How does an antibody grip a surface that is part exposed strand, part aromatic helix and part acidic rim? A strand offers backbone hydrogen bonds, rings invite nonpolar packing, and carboxylates need polar partners. Our target, a NIPSNAP family protein from Oscillospiraceae, presented all three. Every structure and binding effect here was computed, not measured.

The target: MYELRIYHINPGKLDLVVQRFEQHTFHIFERLGIQVVDFWVDCSGDDTLYYIVKWADKAEMDEKWGLFVDDAEWKAAYADSEKDGETVHTIENHLMERLAGAPQNWA

The starting antibody Fv: VH: EVQLVQSGRGLVRPGGSLRLSCAASGFTFSTSPMSWVRQGPGMGLEWVSTIYNNGGSTYYVDSVKGRFTISRDNSKDTLFLHMTSLRAEDTAVYYCAKVTNYEGQYYSLDSWGQGTLVTVSS VL: DIVMTQSPSTLSASVGDRVTITCRASQSLFIFLAWYQQKPGKAPKLLMYKAKYLHTGVPSRFSGSGSGTEFTLTISSLQTDDFATYYCQKIVGTPWTFGPGTKVEIK

Backbone model:
Amino acid sequence: MYELRIYHINPGKLDLVVQRFEQHTFHIFERLGIQVVDFWVDCSGDDTLYYIVKWADKAEMDEKWGLFVDDAEWKAAYADSEKDGETVHTIENHLMERLAGAPQNWA
Amino acid sequence: EVQLVQSGRGLVRPGGSLRLSCAASGFTFSTSPMSWVRQGPGMGLEWVSTIYNNGGSTYYVDSVKGRFTISRDNSKDTLFLHMTSLRAEDTAVYYCAKVTNYEGQYYSLDSWGQGTLVTVSS
Amino acid sequence: DIVMTQSPSTLSASVGDRVTITCRASQSLFIFLAWYQQKPGKAPKLLMYKAKYLHTGVPSRFSGSGSGTEFTLTISSLQTDDFATYYCQKIVGTPWTFGPGTKVEIK
Repeated sequence: MYELRIYHINPGKLDLVVQRFEQHTFHIFERLGIQVVDFWVDCSGDDTLYYIVKWADKAEMDEKWGLFVDDAEWKAAYADSEKDGETVHTIENHLMERLAGAPQNWA
Repeated sequence: EVQLVQSGRGLVRPGGSLRLSCAASGFTFSTSPMSWVRQGPGMGLEWVSTIYNNGGSTYYVDSVKGRFTISRDNSKDTLFLHMTSLRAEDTAVYYCAKVTNYEGQYYSLDSWGQGTLVTVSS
Repeated sequence: DIVMTQSPSTLSASVGDRVTITCRASQSLFIFLAWYQQKPGKAPKLLMYKAKYLHTGVPSRFSGSGSGTEFTLTISSLQTDDFATYYCQKIVGTPWTFGPGTKVEIK
């Protein structure tokens, strides 16, 4: 099971969100065992961040997101990033399966 | 403009069943989680259920687990609550609400339907 | 399950008064608290999210503060339109529990 996450970021806040991910979020995902496929930013100049998470099932997804929102490092990083206003306005999440027979093209 | 238009009122005997609907417009329904919240006569608000935008994840308050089923039809922009084994304590106004997801798995109920009165009495 | 309380349960005030409503949680919510306003016979309306951010269209006389286990909604100068019941809500991790409400009445 896969989850596509789309972060709709407030104007002028993209670099701040990217820095928070690079400095904290990537490490937190590794520590909590949250398996990310990859991360992308929108090429057209929209303030949008994309990433895909691989989940065994709904139970793992619910457990791991619970651990993430309770994580002390994340809370501190989030509060610091929001000291001058809201950074991420909203997110979308979509639960997905790989197409049957799709080749594995990632290294 | 976000609009959530709910089905009319329902009167049901204890042990009966009822299906509520909520028609959405003014936003991309398939990208928003949706919730049901109820309010008993003279009572405060009680969260009942939430469904993810693709229907893959559903959540319920303990008092309705096994009796209520939340569902959605993204092709018709419609949210449903299927209620079975209804009890007198399920008597309430039932609101549908649009969920906005913020970073950190934080949510808000930022748009609400007009409410549907469900009365469970013999 | 997290217990949510509000104080006072009922508050009598006059137009122009400064009104303060308190919400307490039995466990830390960090900043993940929402506030709602409900008038008799009407659906609730979102006032504030993430403890301190105003929802679109909410008058600036409303403000919110707090983190952890104690949160405050303040109306700086009460208007006739503000006589209503106010609910806080924990909306991180299920269940998404509401507080019991605070009714603001005309004195």

Numbering runs sequentially along each chain. I label antibody residues heavy-chain or light-chain; all others are the target's. Each mutant was compared with the reference, the best design up to that point.

## Mutant 1

In silico, heavy-chain G104P raised affinity. The glycine, in CDR-H3, had only grazed Val69 and Trp74. Proline packed against both and Phe68, while its backbone hydrogen-bonded to Arg5. Its ring probably filled a nonpolar hollow and stiffened the loop. This became the reference.

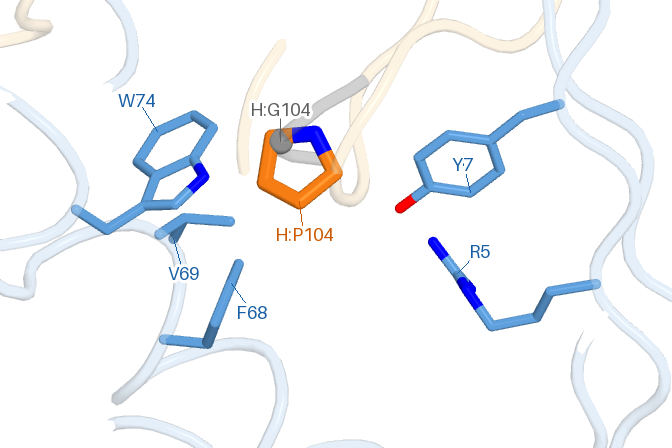
Heavy-chain G104P near Arg5, Phe68, Val69 and Trp74, with the old side chain gray, the new one orange and target residues blue. Each close-up shows one of several predicted models, with close polar atoms joined by dashes; some don't hold up in repeat predictions, and the text doesn't count them.

## Mutant 2

Carrying heavy-chain N53S/Q105Y and light-chain Y49L, the antibody formed a weaker predicted interaction. The serine lost hydrogen bonds to Asn93 and His94, and the new tyrosine bonded to Asp62 instead of Arg5. Leucine, lacking a hydroxyl, gave up bonds to Glu86 and His89. Any of these losses could have mattered.

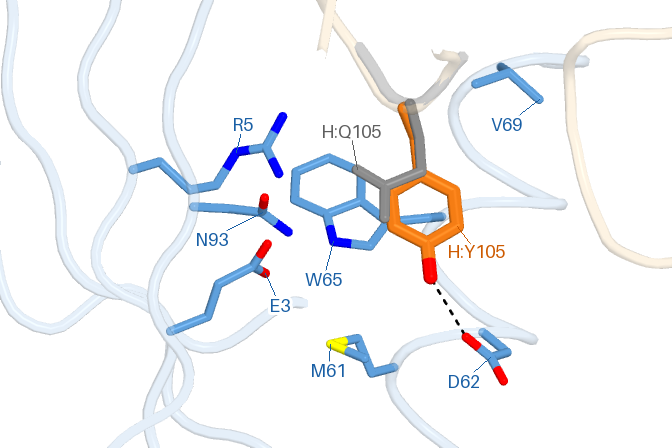
Heavy-chain Q105Y with Arg5, Asp62 and Trp65.

## Mutant 3

For heavy-chain N54M with light-chain K50H, the model expected binding to fall sharply. The asparagine had bonded to the Leu95 backbone, and the lysine to Tyr78, Glu86 and the Val88 backbone. A shorter, mostly neutral histidine plausibly suited that acidic rim poorly, but the mutant could not be placed reliably, so its contacts were unknown.

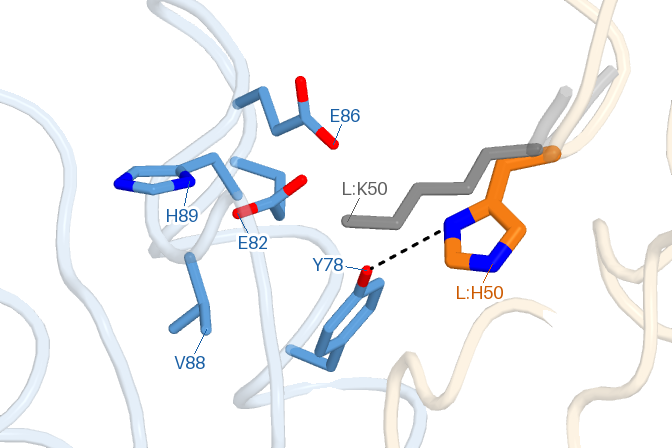
Light-chain K50H with Tyr78, Glu82, Glu86 and Val88.

## Mutant 4

The variant with heavy-chain N53P/N101Q/Q105Y and light-chain P95T lost predicted affinity. Proline gave up the bonds to Asn93 and His94, glutamine kept only the backbone pairing with Ile91, and tyrosine again traded Arg5 for Asp62. The threonine stayed clear of the target. A thinner polar network may have been the cost.

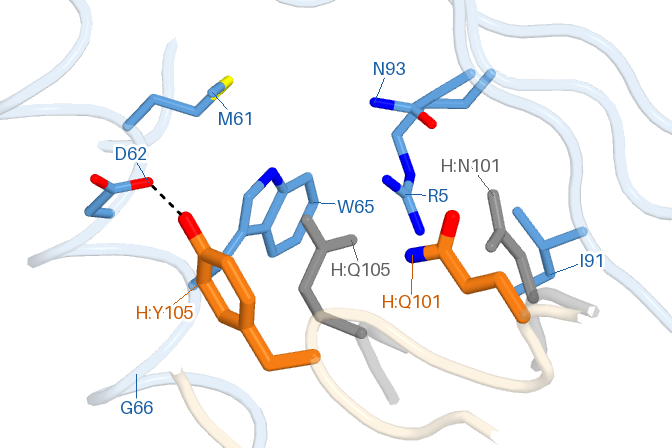
Heavy-chain Q105Y/N101Q with Arg5, Asp62, Trp65, Ile91 and Asn93.

## Mutant 5

When heavy-chain P33Y/Y52N was introduced, modelled binding improved. In CDR-H1, tyrosine packed against Asn93, where proline had made no lasting contact. In CDR-H2, a tyrosine that had skimmed Asn93 became an asparagine brushing Leu95. Together they seemed to put a ring in a better place against the strand, and both were carried forward.

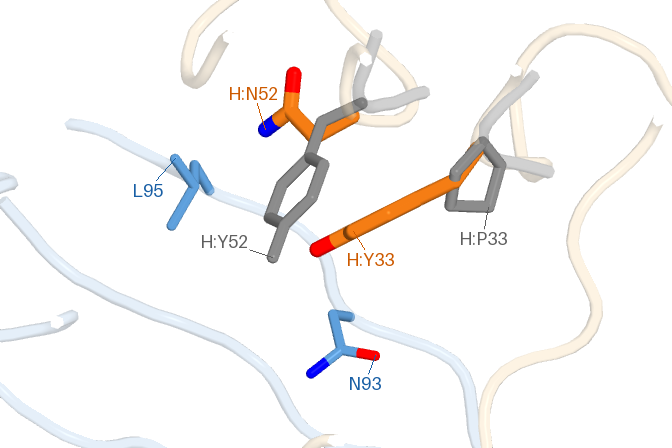
Heavy-chain P33Y/Y52N with Asn93 and Leu95.

## Mutant 6

In silico, heavy-chain Y33A/P104G/Y107F lowered affinity steeply. Alanine no longer reached Asn93, and glycine lost the Arg5 bond and the packing against Trp65, Phe68, Val69 and Trp74. Neither ring at heavy-chain 107 engaged the target. Stripping two recently gained contact sites was the likely cause.

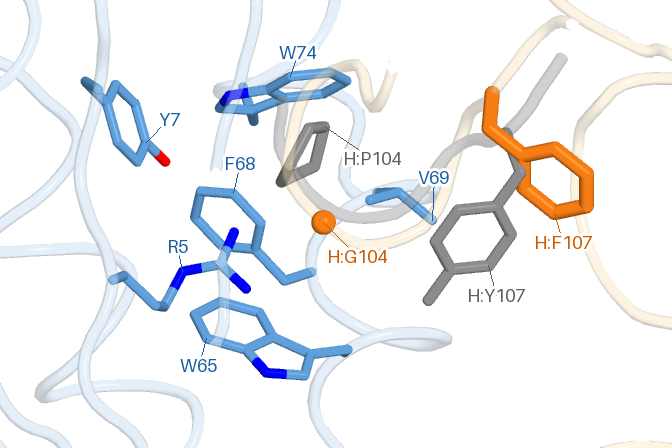
Heavy-chain P104G/Y107F with Arg5, Trp65, Phe68, Val69 and Trp74.

## Mutant 7

Carrying heavy-chain T100I/N101Q, the antibody bound more weakly in the model. Both CDR-H3 replacements kept their partners: Thr90 for isoleucine, Ile91 and Asn93 for glutamine. Farther off, contacts with Lys58 and Leu95 vanished while others formed at Glu92 and Asn93, leaving no clear explanation.

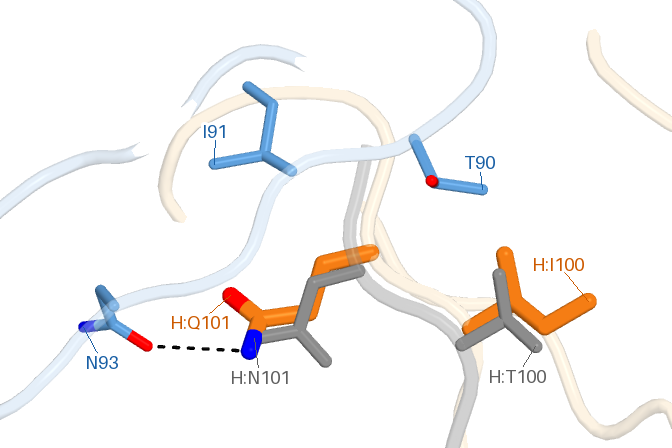
Heavy-chain T100I/N101Q with Thr90, Ile91 and Asn93.

## Mutant 8

For heavy-chain E103S, the model expected a large fall in binding. Glutamate had packed against Tyr7, Tyr78 and Val88 and formed a salt bridge with Arg20, despite lying near Glu82. Serine made only glancing contacts, and neighboring heavy-chain Pro104 lost hold of Arg5 and Trp74. In this setting, the long acidic side chain apparently anchored the loop.

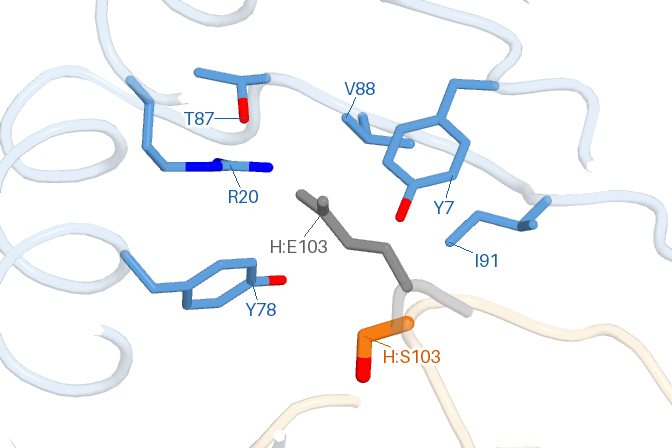
Heavy-chain E103S with Tyr7, Arg20, Tyr78 and Val88.

## Mutant 9

The heavy-chain S32F/N101Q variant roughly kept its predicted affinity. Phenylalanine, like the serine before it, found no steady partner, and glutamine preserved the contacts with Ile91 and Asn93. Backbone pairing needs no particular side chain, which may explain the tolerance. The reference stayed.

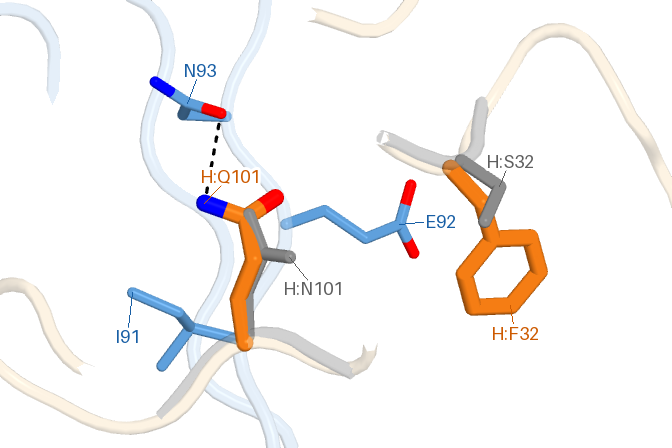
Heavy-chain S32F/N101Q with Ile91, Glu92 and Asn93.

## Mutant 10

When heavy-chain G56E and light-chain F30W/K50Y were introduced, modelled binding weakened. The antibody docked differently: tryptophan lay against Ala59, Asp62 and Glu63, away from the phenylalanine's partners Trp74, Lys75 and Tyr78. Tyrosine met Val69, and the new glutamate found no partner. Losing the lysine's salt bridges to Glu82 and Glu86 may have released the original pose.

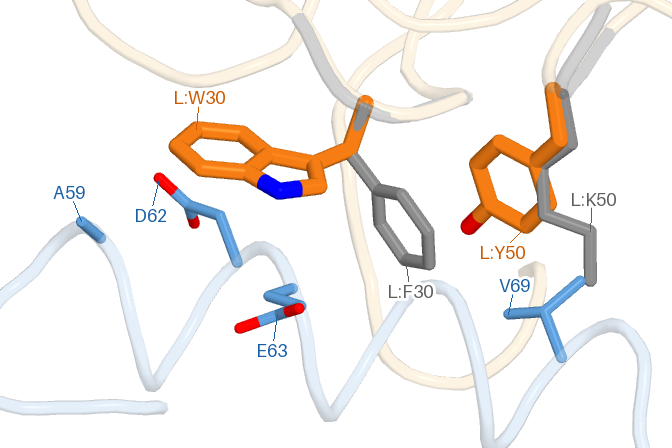
Light-chain F30W/K50Y with Ala59, Asp62, Glu63 and Val69, the old antibody overlaid on the new pose.

## Mutant 11

In silico, heavy-chain S57M/Y102S lowered affinity. Methionine added Met61 and Leu95 to the existing Lys58 contact, while heavy-chain 102 touched the strand only lightly before and after. The contacts did not explain the decline; perhaps the tyrosine had supported the loop's shape.

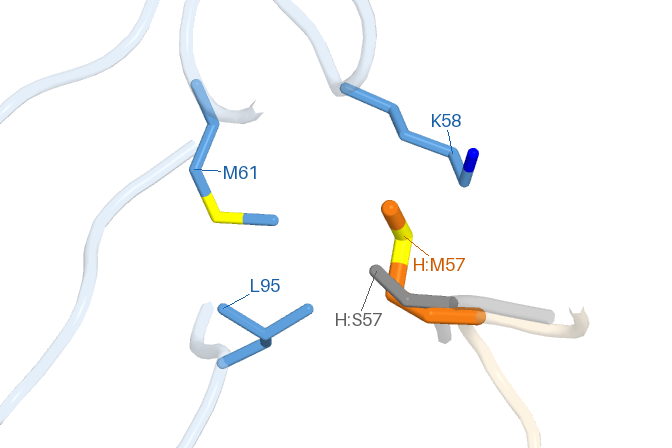
Heavy-chain S57M with Lys58, Met61 and Leu95.

## Mutant 12

Carrying heavy-chain Y33A and light-chain F30H/Y53K, the antibody formed a far weaker predicted interaction. Alanine lost Asn93, and histidine kept Lys75 but let go of Trp74 and Tyr78. Lysine merely brushed Glu86, where tyrosine had bonded to Glu82 and the Glu86 backbone. Positive charge, it seemed, did not suit every position facing the acids, though three changes shared this result.

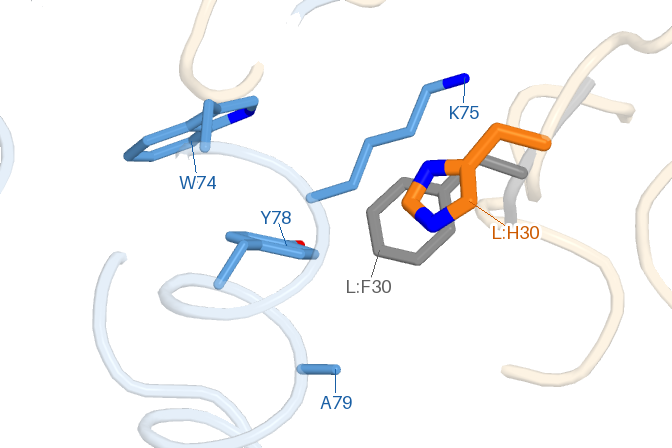
Light-chain F30H with Trp74, Lys75 and Tyr78.

## Mutant 13

For heavy-chain T31N/N101Q/S108T, the model expected binding to fall. Packing at heavy-chain 31 moved from His94 to Glu92, glutamine kept its strand contacts, and heavy-chain 108 remained out of contact. Heavy-chain Glu103 slipped from Tyr7 and Val88 toward Trp74, so a shift in the loop may have contributed.

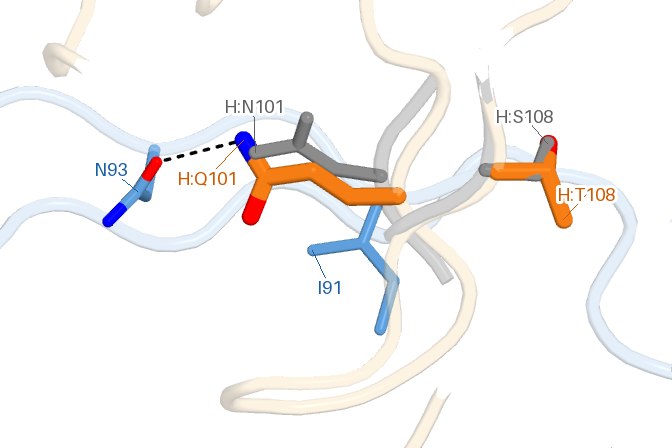
Heavy-chain N101Q/S108T with Ile91 and Asn93.

## Mutant 14

The heavy-chain T58S/T100I/E103S variant gained predicted affinity and became the reference. That was surprising, since E103S alone had fared so badly. Heavy-chain 58 lost a faint touch on Lys58, and isoleucine still packed against Thr90. Removing the glutamate sacrificed the Arg20 salt bridge but also took a like charge away from Glu82.

Meanwhile, heavy-chain Tyr102 gained backbone pairing with Ile91, and heavy-chain Tyr33 and Asn53 bonded to Asn93. The combination may have let the loop settle along the strand, but no single change could take the credit.

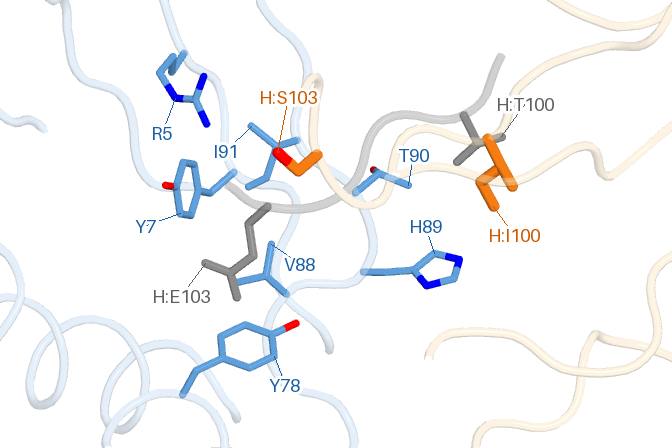
Heavy-chain T100I/E103S with Arg5, Tyr7, Tyr78, Thr90 and Ile91.

## Mutant 15

When heavy-chain S32F/N53P/Y106V and light-chain W96L were introduced, modelled binding improved, and all were kept. Phenylalanine now reached Thr90, and proline exchanged a bond to the Asn93 backbone for packing on Glu92, while heavy-chain Asn52 bonded to Asn93. Valine surrendered most of the tyrosine's contact with Val69 and Trp74; light-chain 96 stayed off the target. S32F and N53P had each appeared earlier without a gain, so their surroundings probably mattered.

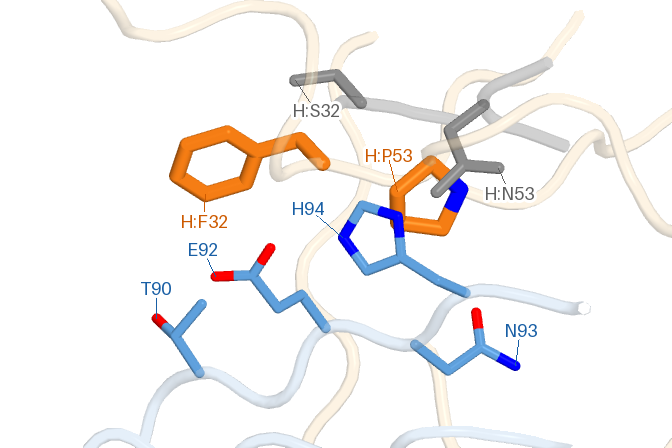
Heavy-chain S32F/N53P with Thr90, Glu92, Asn93 and His94.

## What the target wanted

Mutant 15 was the best design, with a confidently modelled interface and far stronger predicted binding than the start.

Its sequence: VH: EVQLVQSGRGLVRPGGSLRLSCAASGFTFSTFYMSWVRQGPGMGLEWVSTINPNGGSSYYVDSVKGRFTISRDNSKDTLFLHMTSLRAEDTAVYYCAKVINYSPQVYSLDSWGQGTLVTVSS VL: DIVMTQSPSTLSASVGDRVTITCRASQSLFIFLAWYQQKPGKAPKLLMYKAKYLHTGVPSRFSGSGSGTEFTLTISSLQTDDFATYYCQKIVGTPLTFGPGTKVEIK

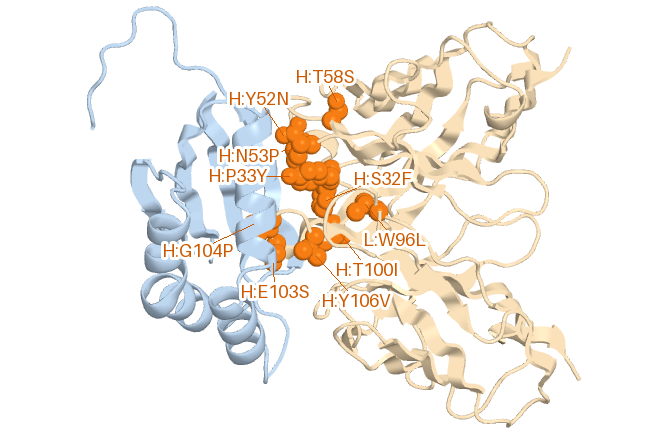
The final complex, with the target pale blue, the antibody pale orange and side chains that differ from the start as orange spheres.

Along the strand, the predictions favored backbone pairing between heavy-chain Asn101 and Ile91, with heavy-chain Tyr33 and Asn52 offering hydrogen bonds to Asn93. Against Trp65 and Phe68, they favored the compact nonpolar ring of heavy-chain Pro104, the only change that helped in isolation. The best design also kept aromatic light-chain Phe30 and Phe32 on the helix bearing Trp74 and Tyr78. At Glu82 and Glu86, it kept the positive charge of light-chain Lys50, flanked by hydrogen-bonding light-chain Tyr49 and Tyr53.

The predictions disfavored mutants that shrank heavy-chain Tyr33, put tyrosine at heavy-chain 105, or replaced those light-chain residues at 30, 49, 50 or 53, although such changes always came in groups. At heavy-chain 103, they favored serine only alongside other changes, so the glutamate was not one to remove on its own.